Designing a minibinder against a TolC family protein

The target is a TolC family protein from Pseudomonadota, possibly a single domain of it: MIAKLLAVDLAPQEAQAKAAIQIAALDTHRLQVSTDVWTQHASLKMETENLSHTTQLVQQSMKSLEIMQGRYLAGVGSMTDVLNAMSAYASAQEQHIEVTRSWQVNRLSLAGSLGRLGFWDLGDE

The starting binder has this sequence: DAEEILRALRELLKFMSKFIKALEKKAEEKEREIEEAEGTDPDAAEYLKKELEEVKANLKTLKKQYNKVKKFYEEIEEEM

Predicted structure:
Amino acid sequence: MIAKLLAVDLAPQEAQAKAAIQIAALDTHRLQVSTDVWTQHASLKMETENLSHTTQLVQQSMKSLEIMQGRYLAGVGSMTDVLNAMSAYASAQEQHIEVTRSWQVNRLSLAGSLGRLGFWDLGDE
Amino acid sequence: DAEEILRALRELLKFMSKFIKALEKKAEEKEREIEEAEGTDPDAAEYLKKELEEVKANLKTLKKQYNKVKKFYEEIEEEM
């Protein structure tokens, strides 16, 4: 695709220079398929569905965390269940943040950072 | 970007803080139950003391994790 475009439009040196600059500036573009409209449309639809799914996952994991905390306080649950629910809630938030930032290189991630901090280091109970 | 991460961390810290406070109340209630039982039912008092030790151990663990999350929150906030 790109080679075919370059072969067609080799006449103006300004157009080649602009293409070279754009190629050099592609350090943040996750969609490396050059100008494929149907790929962009499918990707946008998938991102919209993922956004809805991760929003619901955050809400469901938050409710589960509240339930596990209540169960522990009532003497019918374990601290392991509470910590697992906290980890699931943090993971759900990370997924939501990642979906929201799907077009960018994400250098700061909540769940990844919490994992590095040992928040859900489950062997520690 | 950073603001969304900080918001998520604040919500997690809020849930952890509320739970820590509830466990502290549970520990205080257990201490009073132990005092009442020591004079009347020593076996019940011993069982309650074991439960209190478990709650205190879980509090220590949860407070340690709370401080780790809070420190991470402050590091991100400082970079903004």

Every structure here is a model, and whether a mutation strengthens, weakens or preserves binding is computed, not measured.

Do F15V and N58L together help, hurt or make no difference? They hurt predicted binding badly. In the starting binder, F15 on the first helix lies against the target's M62, L65, E66 and Y89, while N58 on the second helix hydrogen-bonds to the target's Y72. Valine has less reach and leucine cannot make that bond, so either could explain why the mutant finds no reliable placement.

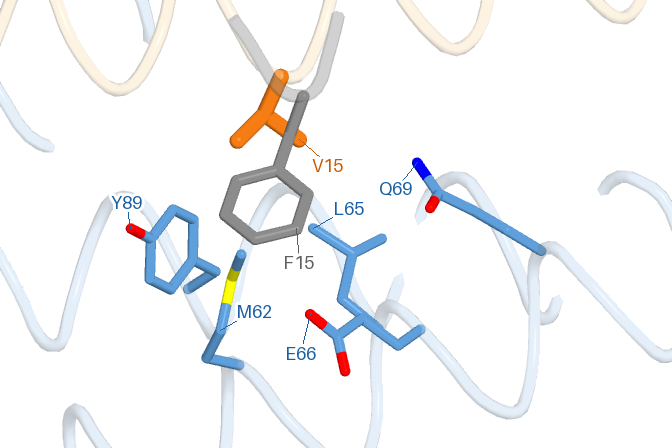
F15V beside the target's M62, L65, E66, Q69 and Y89, with the old side chain in gray, the new one in orange and target residues in blue. Here and below, any dashes link polar atoms that lie close in one sampled model; the discussion ignores those that don't recur across predictions.

Would a mutant with L9V, L12K and L62F outperform the starting design? No, it is predicted to fall far short, with no dependable bound structure. The binder's L9 has no regular target contact, but its L12 rests on the target's Y89 and its L62 on M86. A new charge at one contact or a bulky ring at the other may be disruptive.

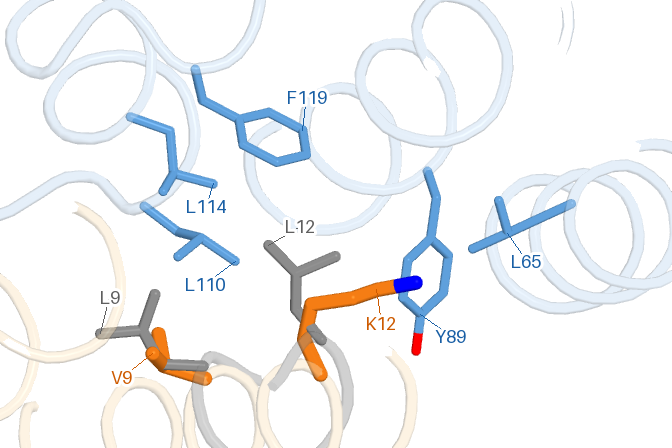
L12K and L9V, overlaid on the earlier pose, with the target's L65, Y89, L110, L114 and F119.

What is the verdict on D1E with E11N? Neutral, by prediction. The binder's D1 forms a salt bridge with the target's R101, and its E11 hydrogen-bonds to Y89. Both replacements only graze those partners, which suggests that neither polar link contributes much. The starting design remains the current lead.

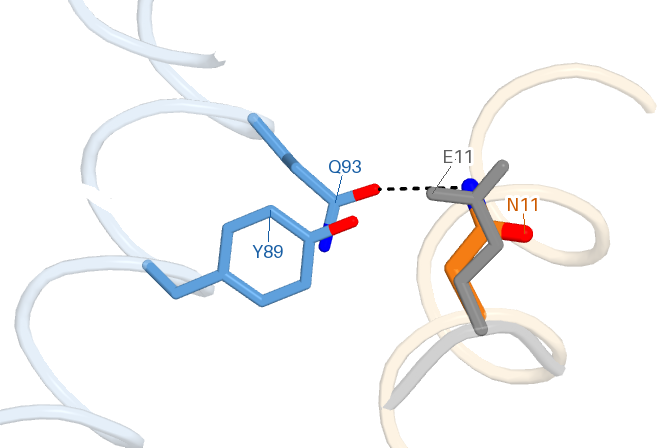
E11N near the target's Y89 and Q93.

How does the trio A8S, E11D and N58S rate? It hurts predicted binding, and the complex becomes uncertain. The binder's A8, which sits against the target's Q93, turns polar, and the side chains that hydrogen-bond to the target's Y89 and Y72 both get shorter. Since the Y89 bond already looks dispensable, positions 8 and 58 are the likelier culprits.

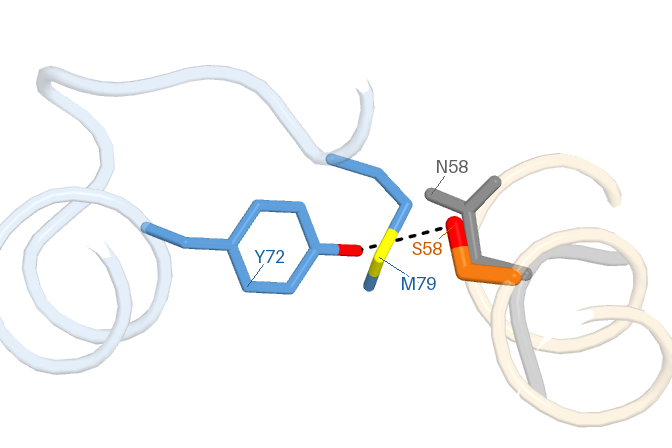
N58S with the target's Y72 and M79.

Is it true that L9V plus F19G would beat the current lead? False: the computed result is far worse, without a convincing docked arrangement. The binder's F19 reaches five target residues, Q69, Y72, L73, M79 and V82. Glycine removes the ring from this mostly nonpolar patch and also tends to destabilize helices, so it is a stronger suspect than the mutation at position 9.

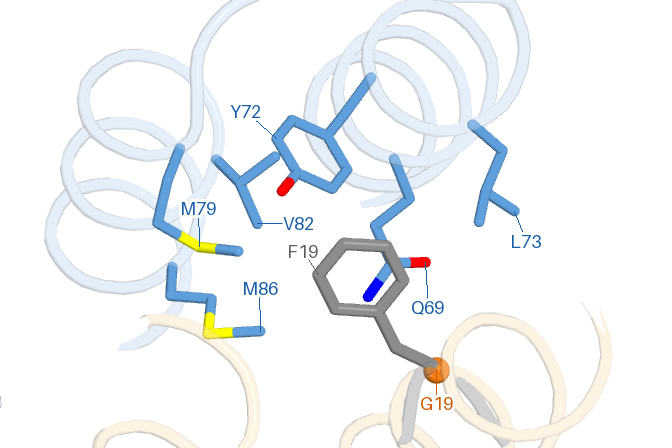
F19G, superimposed on the earlier pose, among the target's Q69, Y72, L73, M79, V82 and M86.

Where do E4K, L9F and F19Y come out? They are predicted to be detrimental, and no binding mode stands out. The binder's E4 only brushes the target's I97, and its L9 has no steady partner. Tyrosine keeps the ring at position 19 but adds a hydroxyl, which may be costly to bury beside the target's M79 and V82.

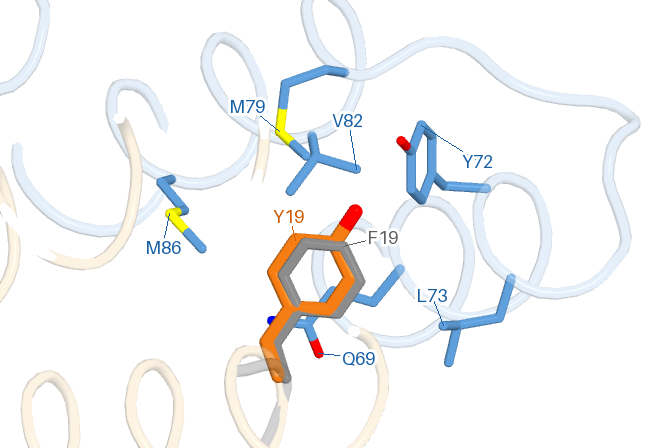
F19Y, placed on the earlier pose, with the target's Q69, Y72, L73, M79, V82 and M86.

Does E11K with L12Y help or hurt? It hurts, in the prediction. Both binder positions originally meet the target's Y89, E11 through a hydrogen bond and L12 through nonpolar contact. The mutant reverses one charge and adds a large ring next door. Crowding is plausible, but without a trustworthy model of the complex the cause stays open.

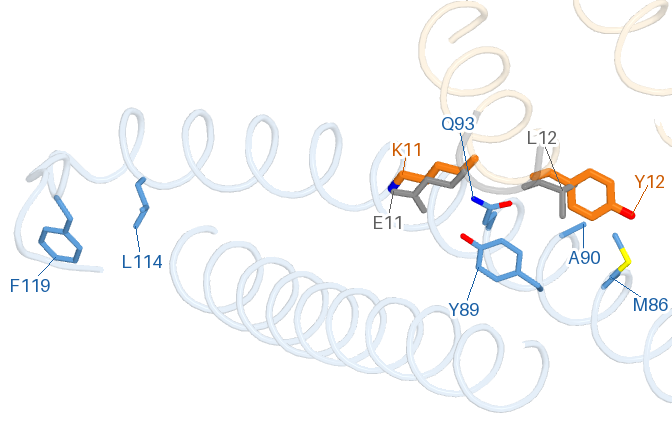
L12Y and E11K with the target's M86, Y89, A90, Q93, L114 and F119.

Would E4M and L12Q outperform the current lead? Yes, they are predicted to bind better. Where the binder's E4 hardly met the target's I97, methionine lies against both I97 and T100, a sensible fit for a flexible nonpolar chain. Glutamine at 12 keeps leucine's contact with the target's Y89, adds A90 and Q93, and hydrogen-bonds to Q93. Either gain could be responsible, and both mutations carry forward into the new lead.

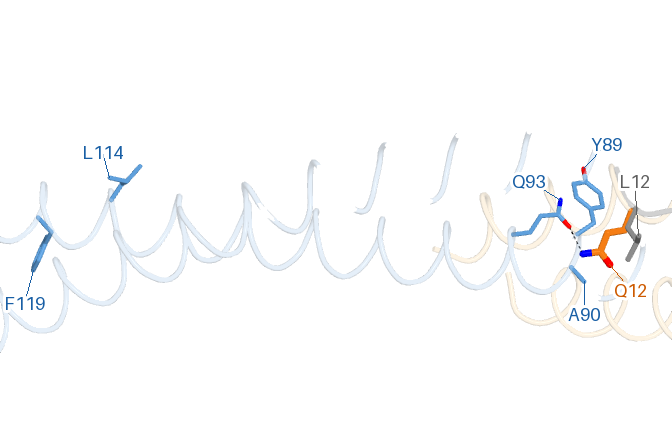
L12Q with the target's Y89, A90, Q93, L114 and F119.

What is the call on M16L with E78A? Beneficial, as modelled, and both join the current lead. The binder's M16 is by now only skimming the target's M86, whereas leucine settles against it. The binder's Q12 loses some packing on Q93 but keeps its hydrogen bond. Position 78 has no regular target contact in either form, although alanine might steady the second helix, so leucine cannot take sole credit.

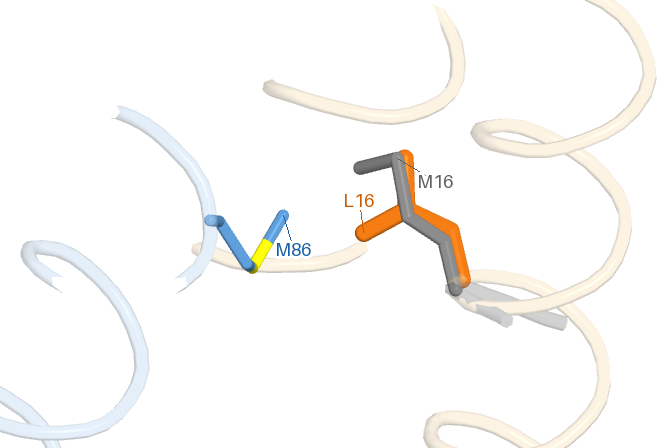
M16L next to the target's M86.

Are M4V, Q12M and F19L helpful, harmful or neutral? They are predicted to be very harmful, leaving no credible bound pose. Three binder contacts change at once. Valine is shorter than the methionine reaching the target's I97 and T100, methionine cannot reproduce glutamine's hydrogen bond to Q93, and leucine offers less surface than phenylalanine to the patch around Y72.

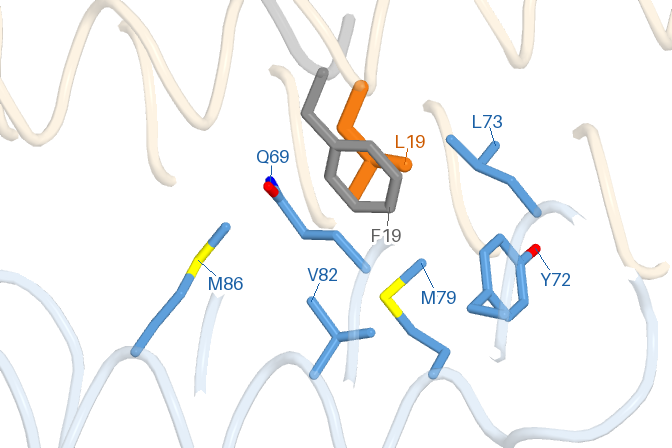
F19L with the target's Q69, Y72, L73, M79, V82 and M86.

Would I5V, F15N and N58W improve on the current lead? No, they are expected to underperform, and the binder docks differently. Its residue 5 moves from the target's I97 to L51, T100 and W103, and residue 15 trades L65 and Q69 for M62. Tryptophan at 58 covers the target's M79, V82 and M86 but gives up the hydrogen bond to Y72. New nonpolar contacts apparently do not make up for the lost arrangement.

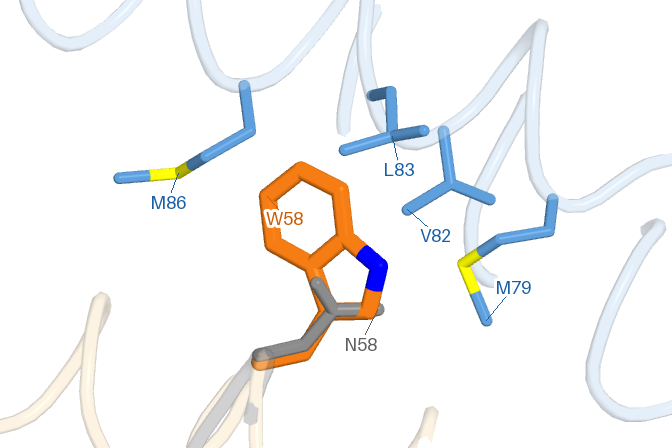
N58W with the target's M79, V82, L83 and M86, the old binder overlaid on the new pose.

How do F19Y and Q65N fare? They are strongly detrimental in the prediction, and the binder has no clear placement. Its Q65, on the second helix, makes no lasting target contact. That points toward the extra hydroxyl at position 19, in the patch around the target's M79 and V82, though asparagine could also weaken the helix.

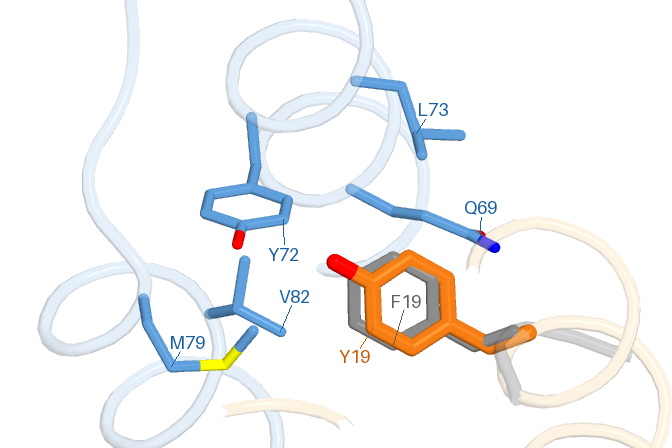
F19Y, overlaid on the earlier pose, with the target's Q69, Y72, L73, M79 and V82.

Do I5M, F15W and F19L help or hurt? They hurt predicted binding severely. The binder's residue 5 still meets the target's I97, tryptophan at 15 adds M62 and E66 to L65 and Q69, and Q12 picks up A90. But leucine at 19 holds only the target's Q69 and L73, losing Y72, M79 and V82. That loss probably outweighs the gains elsewhere.

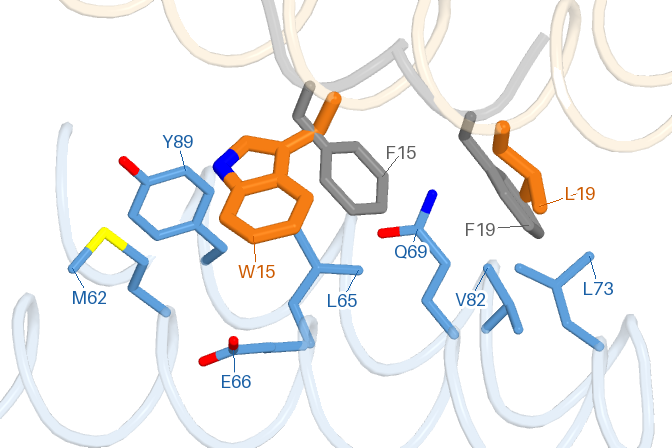
F19L and F15W with the target's M62, L65, E66, Q69, L73, V82 and Y89.

Would I5M, F19Y and N58H together beat the current lead? No, they are computed to do much worse, and the bound structure is unresolved. Besides changing the residue facing the target's I97, this mutant alters both F19 and N58 of the binder, which share the target's Y72 and M79. Two enlarged side chains may not fit that small area.

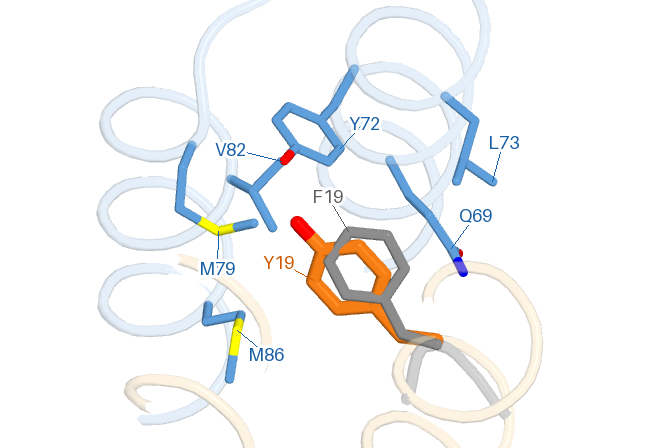
F19Y, mapped onto the earlier pose, beside the target's Q69, Y72, L73, M79, V82 and M86.

What is the verdict on A8H, Q12N and L23I? They are predicted to be neutral, so the current lead stays. Histidine keeps the binder's backbone hydrogen bond to the target's Q93, adds bonds to Q93 and H96, and touches I97. Asparagine at 12 preserves the Y89 contact and Q93 bond, isoleucine at 23 still meets Y72, and the binder's K26 gains packing on L73. The contacts do not explain why these additions bring no benefit.

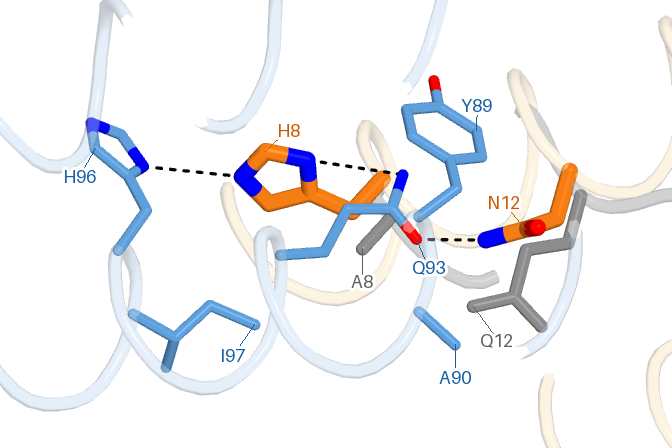
A8H and Q12N with the target's Y89, A90, Q93, H96 and I97.

How do D1N and F19Y rate? They hurt greatly in the calculation, which yields no reliable complex. The binder's D1 is scarcely in contact with the target's R101 at this stage, so removing its charge should cost little. Tyrosine at 19 has now failed alongside several different mutations, strengthening the inference that this target patch disfavors the hydroxyl.

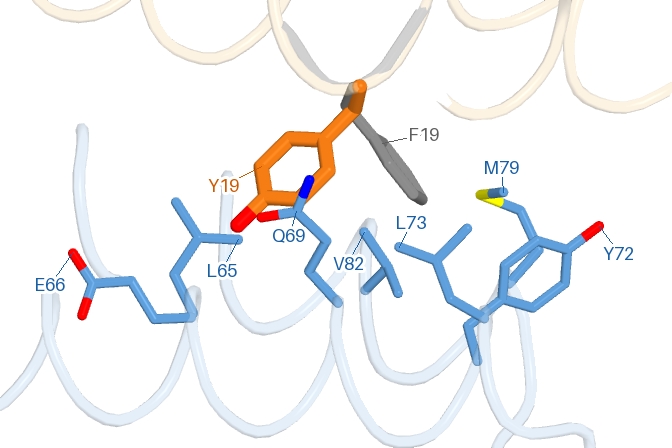
F19Y, set on the earlier pose, with the target's L65, E66, Q69, Y72, L73, M79 and V82.

Would E11K, F15I and D41S outperform the current lead? Yes, predicted binding improves, and all three are kept. The binder's F15 touches the target's L65 and Q69, while isoleucine meets M62, L65 and Y89, perhaps fitting their nonpolar surfaces more snugly. Lysine at 11 only grazes the target's Y89 and Q93, as glutamate did, and position 41 sits in a binder loop with no steady contact. Isoleucine is the most visible explanation, though it is not tested alone. The result also suggests that L12Y was the trouble in the earlier E11K mutant.

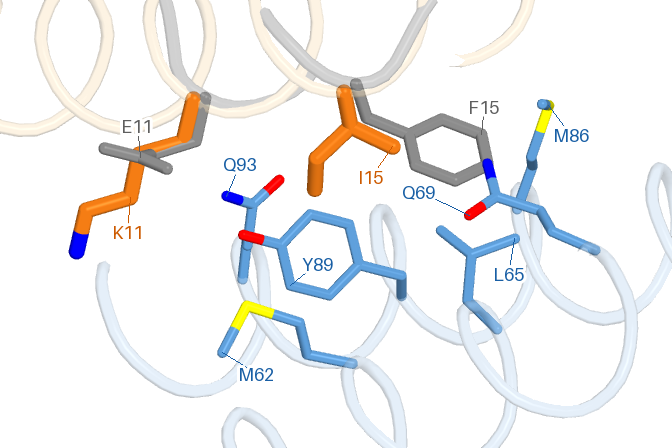
F15I and E11K with the target's M62, L65, Q69, M86, Y89 and Q93.

Where do K11P, Q12L and N58D land? They are detrimental to predicted binding. Aspartate at 58 keeps the hydrogen bond to the target's Y72, but leucine at 12 retains only Y89 and loses the bond to Q93. Proline at 11 remains marginal to the interface and may distort the first helix. That would fit the contacts lost along it: the binder's I5 with the target's I97, F19 with M86, and L23 with L73.

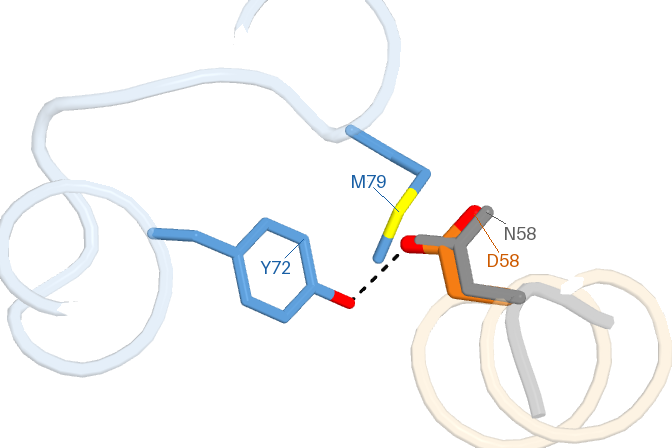
N58D beside the target's Y72 and M79.

Does K26L with D43A help, hurt or change nothing? It hurts predicted binding sharply, and no well-defined complex emerges. The binder's K26 hydrogen-bonds to the backbone of the target's L73, which a leucine side chain cannot do. Its D43 has no regular target contact but could stabilize the start of the second helix, so either loss may matter.

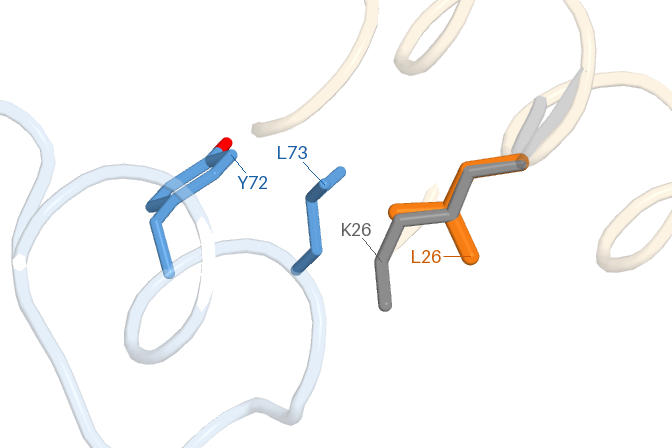
K26L, overlaid on the earlier pose, with the target's Y72 and L73.

The best design overall carries E4M, E11K, L12Q, F15I, M16L, D41S and E78A, and is predicted to bind far better than the start, with a confidently modelled interface: DAEMILRALRKQLKILSKFIKALEKKAEEKEREIEEAEGTSPDAAEYLKKELEEVKANLKTLKKQYNKVKKFYEEIEAEM

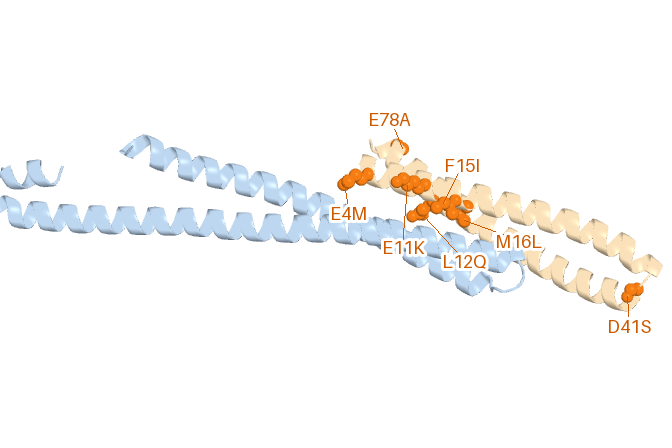
The whole final complex, with the target in pale blue, the binder in pale orange and the side chains that differ from the start as orange spheres.

The predictions favor a binder whose first helix runs along a largely nonpolar helical face of this target. Phenylalanine at binder position 19 looks central, contacting the target's Q69, Y72, L73, M79, V82 and M86, and every mutant with glycine, leucine or tyrosine there does worse. Around it, the favored nonpolar contacts are the binder's I15 on the target's M62, L65 and Y89, L16 and L62 on M86, A22 and L23 on L73, and M4 and I5 on I97.

Polar groups are favored where they have a partner: an amide at binder position 12 for the target's Q93, asparagine at 58 for Y72, and lysine at 26 for the backbone of L73. Alanine suffices at binder position 8, and the original polar links at 1 and 11 appear optional. Since mutations come in groups, these preferences are inferences, but the models argue against replacing the phenylalanine at 19, dropping the three hydrogen-bonding side chains, or putting glycine or proline into the binding helix.